A nanobody against archaeal ribosomal protein eL18

The surface of eL18, a protein of the archaeal large ribosomal subunit, poses a problem of mixed chemistry. Long, flexible side chains of both charges surround a glycine loop whose backbone lies exposed. A binder must accommodate the charges and replace the water it strips from that backbone. Here a nanobody is edited in rounds, each variant being compared with the best design so far, the baseline. All structures and binding effects come from computation rather than measurement.

Target: MARKKRVNQALYDASIKLRILGKKGGGKIWTVLADMLLLPKRRRVCVNVLKINRETSPGETVAVAGKVLGNGSIDHPVTVSAYSFSSAARRKILDAGGRCISLEELAKENPKGSNIRVIR

Starting nanobody: EVQLVESGGGLVQAGGSLRLSCAASGSISSITWEGWYRQAPGKQRVVVASITSSGEKGYSNSVKGRFTISRDNAKNTVYLQMNSLKPEDTAVYYCWLRLGSNSDYWGQGTQVTVSS

The two are predicted to dock like this:
């Protein structure tokens, strides 16, 4: 089945890496996140720090198969893994004591994908 | 097992400086995240500064511009340089680190007292 639009090569490459890591580590979450990265543009995940703050407790790990934006505030430490971060989001997450890592980095740290919350 | 040993606390006059150290020893595999928290009397323990394994640093608004976190990977030691100290900075300071995805360790804490 042919696509109506070309997939961004960087997104496609990131999706392929996640599928490979998911097969190696046994975590089905990585295949799910890989599929979400390739959603059509109007359905791609875009999450503000406000939502992350509302939906997490201190010390949790979240995965976003898309972009994290800086609207709102975050007041507790969270490991946030995403395809990309705006500069505002990165600063807010770090200053709340959290960290920002790529989905590939999280898959290497946690191959089985246990205790990860997926936020859409 | 990992043990964290804080040092460098003490009594200092307002406007002064202190440098805290936190040395990690034991079975250290992969430090992914580390930092400093503090707990003032009657208050919750709150984050002060953090540093990721890639070297990204974060500071609470109350210490930004005055405190600097740094790491010496060869010594497995993290530092907190605390300048322009205020009485509001008086607290027990705890270092903290994470190995891998979820193994967290805390130091026993070091007292910092800032007199006016």
């Amino acid at each position: 089945m042919a696509r109506k639009k070309r997939v961004n090569q960087a997104l496609y490459d990131a999706s392929i890496k996640l599928r490979i890591l998911g097969k190696k580590g046994g975590g089905k979450i990585w295949t799910v996140l890989a599929d979400m990265l390739l959603l059509p543009k109007r359905r791609r995940v875009c999450v503000n720090v406000l939502k992350i703050n509302r939906e997490t407790s201190p010390g949790e790990t979240v995965a976003v198969a898309g972009k994290v934006l800086g609207n709102g505030s975050i007041d507790h430490p969270v490991t946030v893994s995403a395809y990309s971060f705006s500069s505002a989001a990165r600063r807010k997450i770090l200053d709340a004591g959290g960290r920002c890592i790529s989905l590939e980095e999280l898959a290497k740290e946690n191959p089985k994908g246990s205790n990860i919350r997926v936020i859409r | 097992e990992v043990q964290l040993v804080e040092s460098g606390g003490g009594l200092v006059q307002a406007g002064g400086s202190l440098r805290l150290s936190c040395a990690a020893s034991g079975s250290i595999s992969s430090i992914t995240w580390e930092g400093w928290y503090r707990q003032a009397p009657g208050k919750q323990r709150v984050v002060v500064a953090s540093i990721t394994s890639s070297g990204e640093k974060g500071y609470s608004n109350s210490v930004k511009g005055r405190f600097t976190i740094s790491r010496d990977n060869a010594k497995n030691t993290v530092y907190l340089q605390m300048n322009s100290l205020k009485p509001e900075d008086t607290a027990v300071y705890y270092c903290w680190l994470r190995l891998g995805s979820n193994s967290d360790y805390w130091g026993q804490g070091t007292q910092v007292t800032v007199s006016s």

Numbering is sequential along each chain and follows no antibody scheme.

Round 1 makes T52V and Y59R in CDR2. Binder Thr52 rests against target Arg99, and the backbone of binder Tyr59 hydrogen-bonds to target Asp95. The variant is predicted to leave the binder far less able to bind. No reliable complex emerges, so neither edit can be singled out.

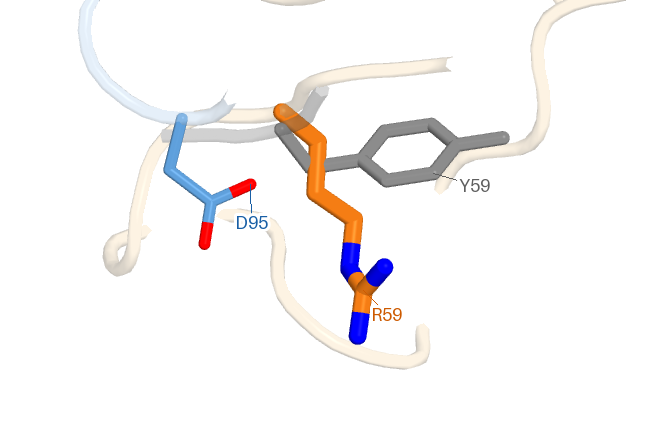
Y59R with target Asp95, the old side chain in gray, the new in orange and the target in blue. Only one of the repeated predictions is pictured each time, with dashes for its possible hydrogen bonds; a bond that most other predictions lack is treated as absent in the text.

Round 2 makes T32Y and G58R. Binder Thr32, in CDR1, lies against target Glu109, while binder Gly58 grazes target Leu94 and Asp95. Under these edits, interaction is expected to be strongly disfavoured. The binder's placement becomes uncertain, possibly because both new side chains need much more room.

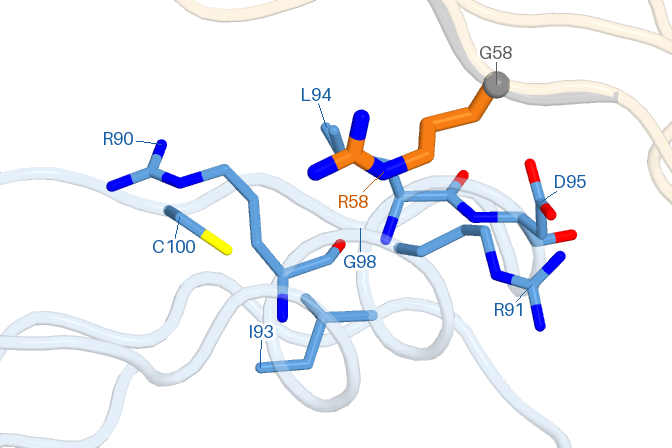
G58R with target Arg90, Arg91, Leu94 and Asp95.

Round 3 pairs Y59W with G100S. Binder Tyr59 makes the backbone bond to target Asp95, and binder Gly100, in CDR3, brushes target Arg99 and Glu109. The modelled complex is likely much looser than the baseline's. Tryptophan could in principle keep a backbone bond, but there is no trustworthy structure to show what goes amiss.

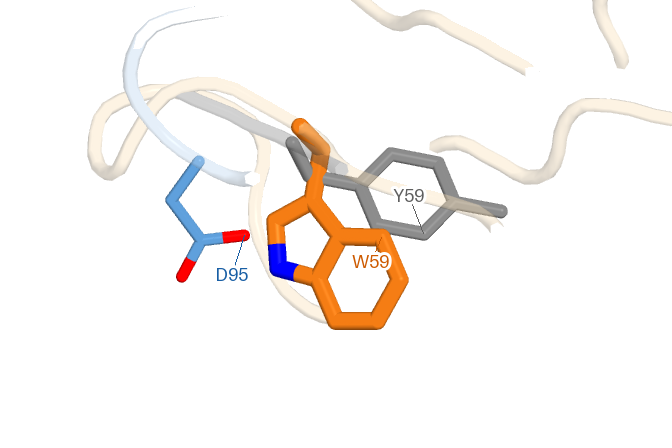
Y59W with target Asp95.

Round 4 makes W33N and D104Q. Binder Trp33 covers target Pro77, Gly97, Gly98 and Arg99, whereas binder Asp104 has no lasting contact. The variant is predicted to leave the binder better able to bind, and both edits enter the baseline. Asn33 hydrogen-bonds to the backbone of target Gly97, while Gln104 remains unengaged. Binder Thr32 now meets target Arg99, binder Arg98 bonds to target Thr79, and binder Val47 leaves target Gly97. A small amide may suit exposed backbone better than a broad ring does, although losing the charge at binder position 104 could also contribute.

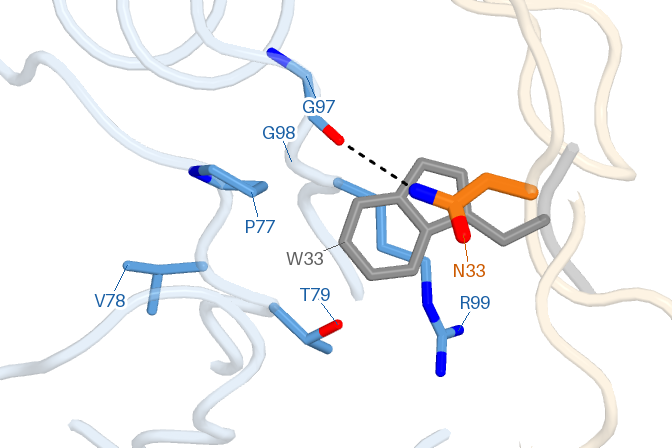
W33N with target Pro77, Gly97, Gly98 and Arg99.

Round 5 combines S50Y, R98L and S101R. Binder Ser50 skims target Leu94 and Gly97, and binder Ser101 skims target Thr61, Glu109 and Asn110. Binder Arg98 hydrogen-bonds to target Thr61 and Thr79 but sits near the like charge of target Arg99. Predicted interaction is heavily disfavoured. With no settled arrangement to inspect, crowding and lost hydrogen bonds are only possible explanations.

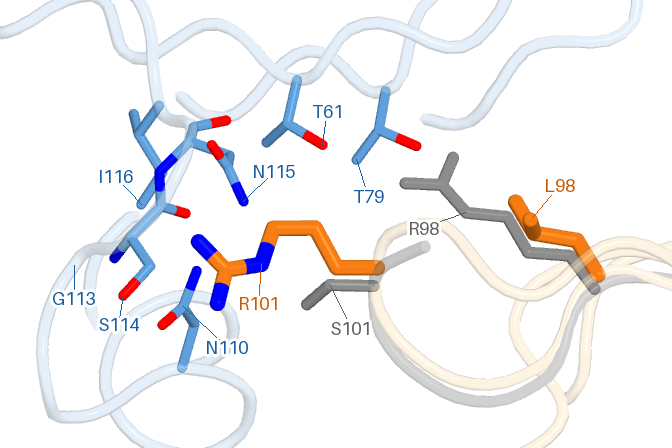
S101R and R98L with target Thr61, Thr79 and Asn110.

Round 6 makes K57Y and G58A. The backbone of binder Lys57 hydrogen-bonds to target Arg91, and binder Gly58 lightly touches target Arg91, Leu94 and Asp95. The computed complex is likely far looser, and its geometry is uncertain. Backbone bonds on either side of binder Gly58 suggest an approach so close that even a methyl group might intrude.

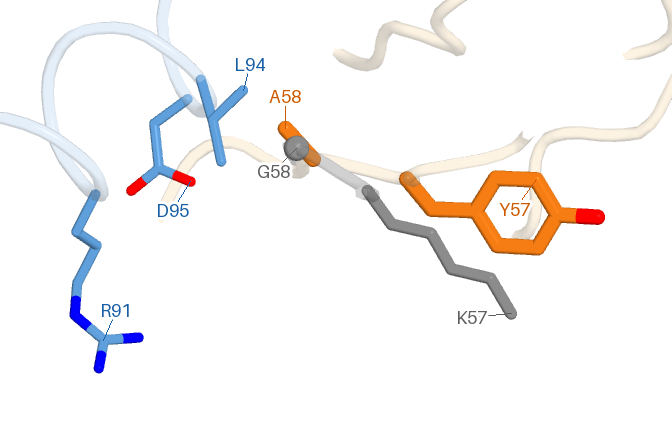
G58A and K57Y with target Arg91, Leu94 and Asp95.

Round 7 makes T32M and S50I. Binder Thr32 leans on target Arg99, and binder Ser50 just reaches target Leu94 and Gly97. The prediction is a binder much less able to engage the target. No dependable docking results, so the larger greasy side chains may simply not fit.

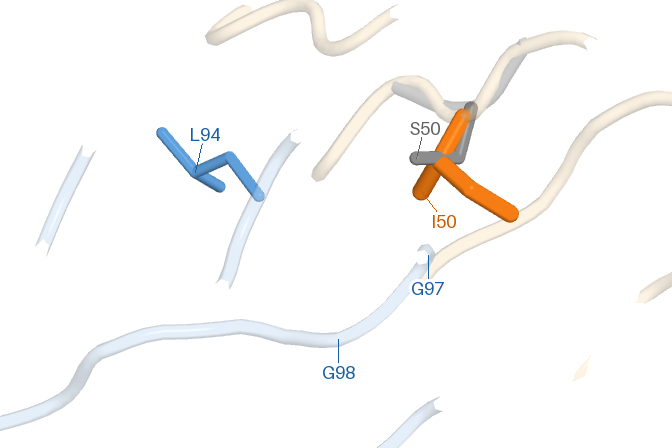
S50I with target Leu94, Gly97 and Gly98.

Round 8 introduces T32E and S101H, replacing the binder threonine against target Arg99 and the serine near target Thr61, Glu109 and Asn110. Interaction is expected to be strongly disfavoured. The complex is poorly defined. A glutamate might pair with target Arg99, but nearby target Glu109 could repel it, and the histidine's part is unknown.

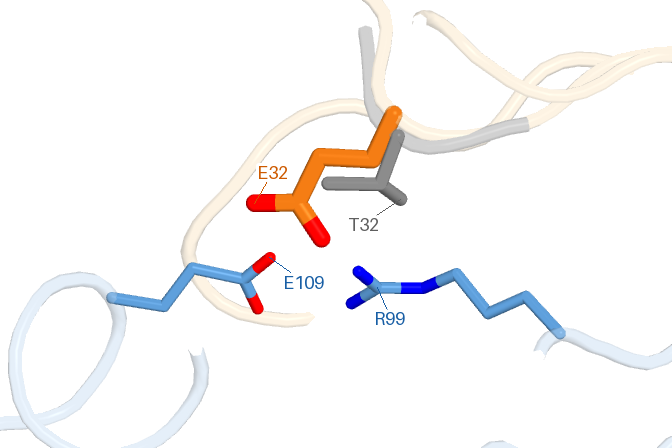
T32E with target Arg99 and Glu109.

Round 9 makes T52G and Y59N, at the binder's contact with target Arg99 and its backbone bond to target Asp95. The modelled complex is likely much looser. Asn59 keeps the backbone bond, but Gly52 loses hold of the target. Binder Asn33 settles against target Arg99, and binder Arg98 moves away from that charge and bonds to the backbone of target Gly59. Lost packing at binder position 52 is a plausible cause, though the missing tyrosine ring may matter too.

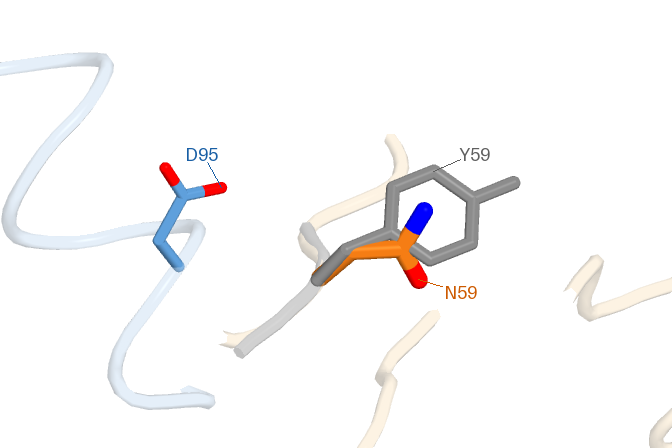
Y59N with target Asp95.

Round 10 makes T32A and G58S. Binder Thr32 contacts target Arg99, and binder Gly58 sits at the edge of target Arg91, Leu94 and Asp95. The variant is predicted to be far less able to bind, and it cannot be placed with confidence. Alanine may give up useful contact, while serine may crowd the space that glycine leaves.

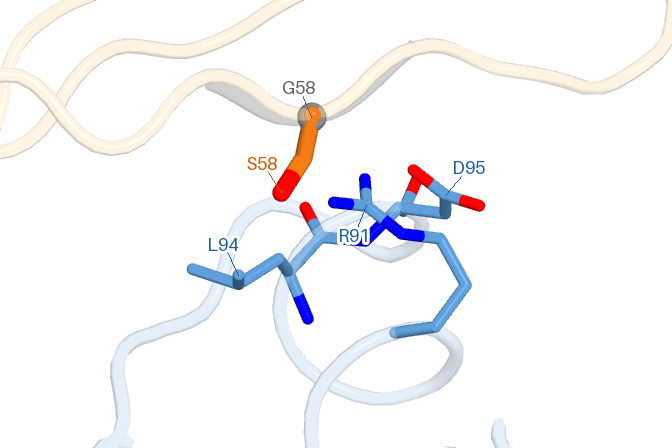
G58S with target Arg91, Leu94 and Asp95.

Round 11 pairs T52V with N102G. Binder Thr52 lies on target Arg99, and binder Asn102 grazes target Asn115. Predicted interaction is favoured, and both edits join the baseline. Val52 keeps the contact with target Arg99, while Gly102 makes no persistent contact. Valine preserves threonine's branched shape and may better suit the arginine's hydrocarbon stem, but the glycine could also help by freeing CDR3. The result casts suspicion on Y59R in round 1, although the baseline has since changed.

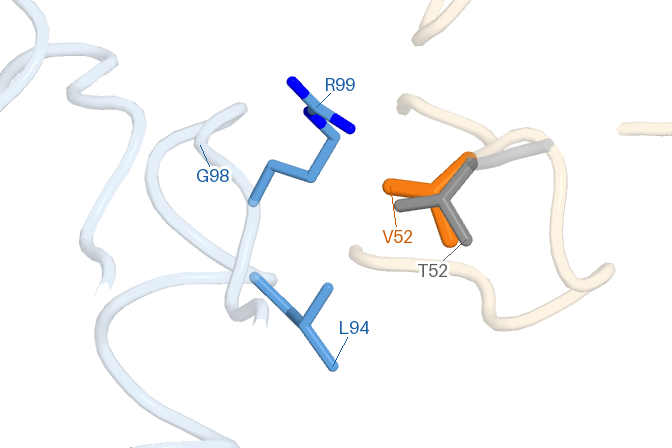
T52V with target Leu94, Gly98 and Arg99.

Round 12 combines N33E, V52D and R98S. Binder Asn33 and Val52 both lie against target Arg99 in this baseline, and binder Arg98 hydrogen-bonds to target Thr61. The computed complex is likely far looser, with no clear binding mode. Acids might seem natural partners for an arginine, but partly burying them beside backbone carbonyls may cost more than the attraction repays.

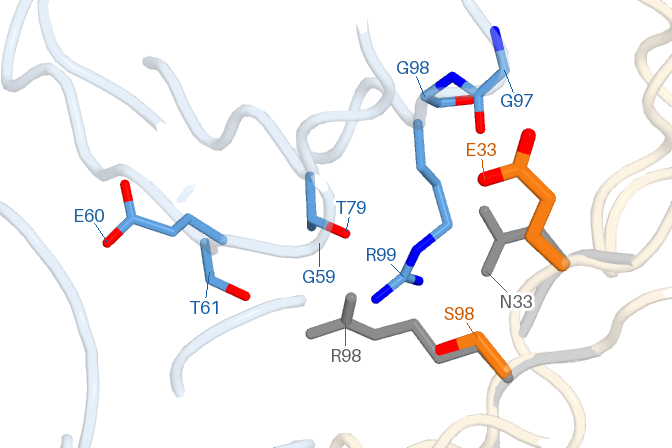
N33E and R98S with target Thr61, Gly97, Gly98 and Arg99.

Round 13 makes S50N and Y59R. Binder Ser50 brushes target Leu94 and Gly97, and binder Tyr59 bonds through its backbone to target Asp95. The binder is expected to be much less able to bind, and its position is unresolved. Aromatic, aliphatic and polar replacements for Ser50 have now all accompanied losses, which suggests limited room, though the arginine could be responsible here.

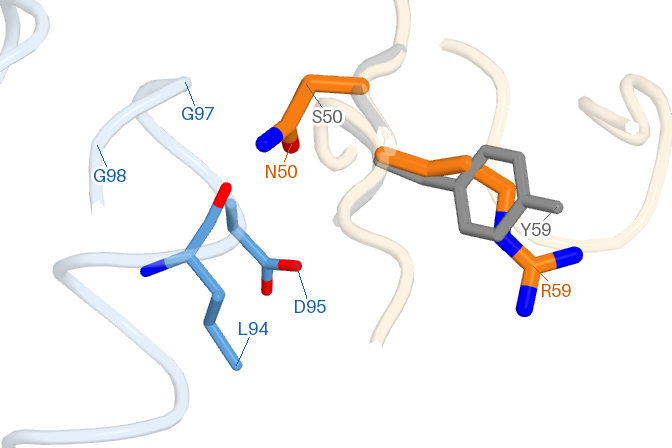
S50N and Y59R with target Leu94, Asp95 and Gly97.

Round 14 makes T32Y and E56L. Binder Thr32 rests on target Arg99, while binder Glu56 forms a salt bridge with target Arg90 and lies against target Leu94. Interaction is predicted to be sharply disfavoured. No credible complex forms in the model. Leucine cannot keep the salt bridge, which may explain part of the loss.

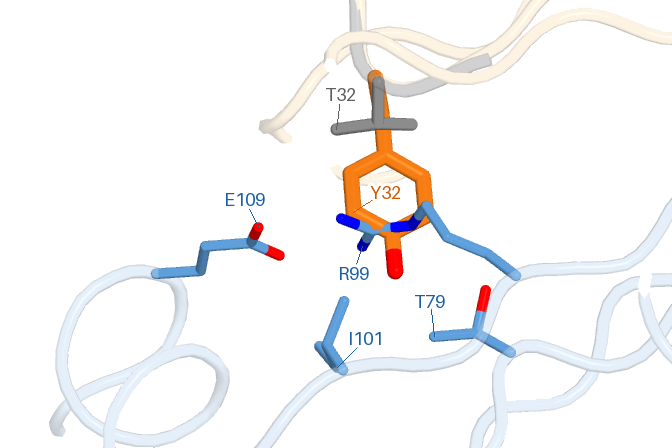
T32Y with target Thr79, Arg99, Ile101 and Glu109.

Round 15 rewrites part of CDR3 with R98L, L99F and G100R. Binder Arg98 hydrogen-bonds to target Thr61, while binder Leu99 and Gly100 have no stable contacts. The modelled complex is likely much tighter, and all three edits enter the baseline. Leu98 only grazes target Gly59, Phe99 stays unengaged, and Arg100 lies against target Glu109. Binder Asn33 gains a bond to the backbone of target Gly98, and binder Trp96 settles on target Pro77 and Gly97. Moving the positive charge from near target Arg99 towards a glutamate may let the whole face seat better, but no edit is isolated. R98L also appeared in round 5, so its effect or that round's loss probably depends on the accompanying residues.

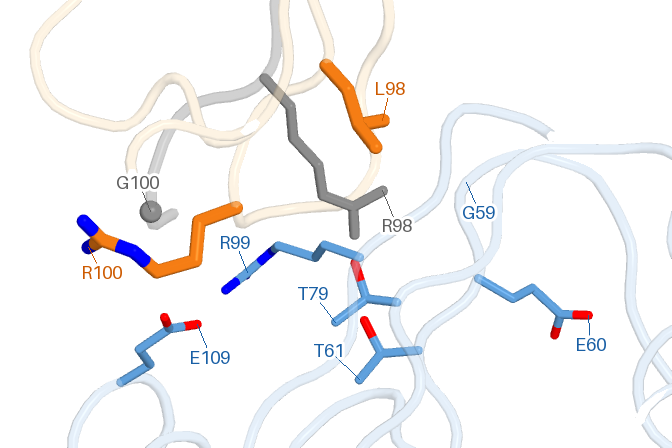
R98L and G100R with target Gly59, Thr61, Arg99 and Glu109.

Round 16 makes G58T and Y59G. Binder Gly58 skims target Leu94 and Asp95, beside the backbone bond from binder Tyr59 to that aspartate. The variant is predicted to be far less able to bind, and its orientation is uncertain. Adding bulk at one position and flexibility at the next may disturb this closely fitted stretch.

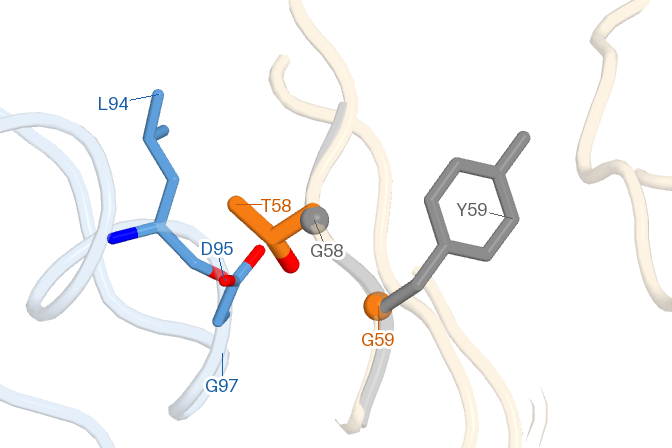
G58T and Y59G with target Leu94, Asp95 and Gly97.

The best design is therefore that of round 15, carrying W33N, T52V, R98L, L99F, G100R, N102G and D104Q. It is predicted to bind far better than the starting nanobody, with a confidently modelled interface.

Final nanobody: EVQLVESGGGLVQAGGSLRLSCAASGSISSITNEGWYRQAPGKQRVVVASIVSSGEKGYSNSVKGRFTISRDNAKNTVYLQMNSLKPEDTAVYYCWLLFRSGSQYWGQGTQVTVSS

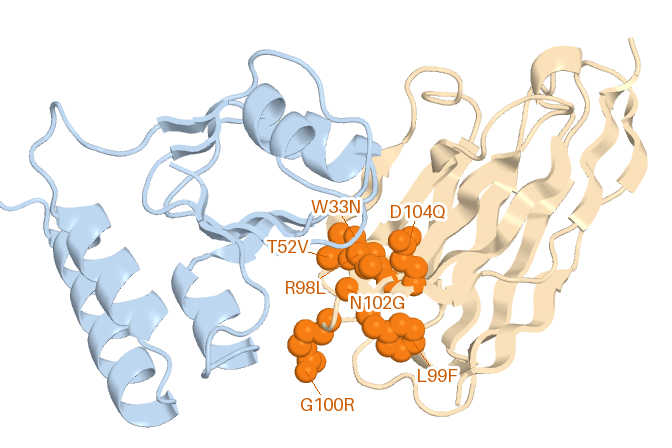
The final complex, with the target pale blue, the binder pale orange and the side chains that differ from the start as orange spheres.

The predictions favour a small hydrogen-bonding side chain, binder Asn33, against the backbone of target Gly97 and Gly98. Around it, binder Trp96 covers target Pro77 and Gly97, binder Val47 meets target Ala96, and the compact, branched binder Thr32 and Val52 support target Arg99. Opposite charges complete the site: binder Glu56 with target Arg90, binder Arg100 beside target Glu109, and binder Lys64 with target Asp95, despite the nearby target Arg91. The backbone of binder Tyr59 also holds that aspartate.

The predictions argue against enlarging binder Ser50 or Gly58, replacing Thr32 or Tyr59, removing the charge of Glu56, or surrounding target Arg99 with acids. Since every variant carries several edits, these cautions describe recurring or plausible patterns, and the effect of any one residue remains an inference.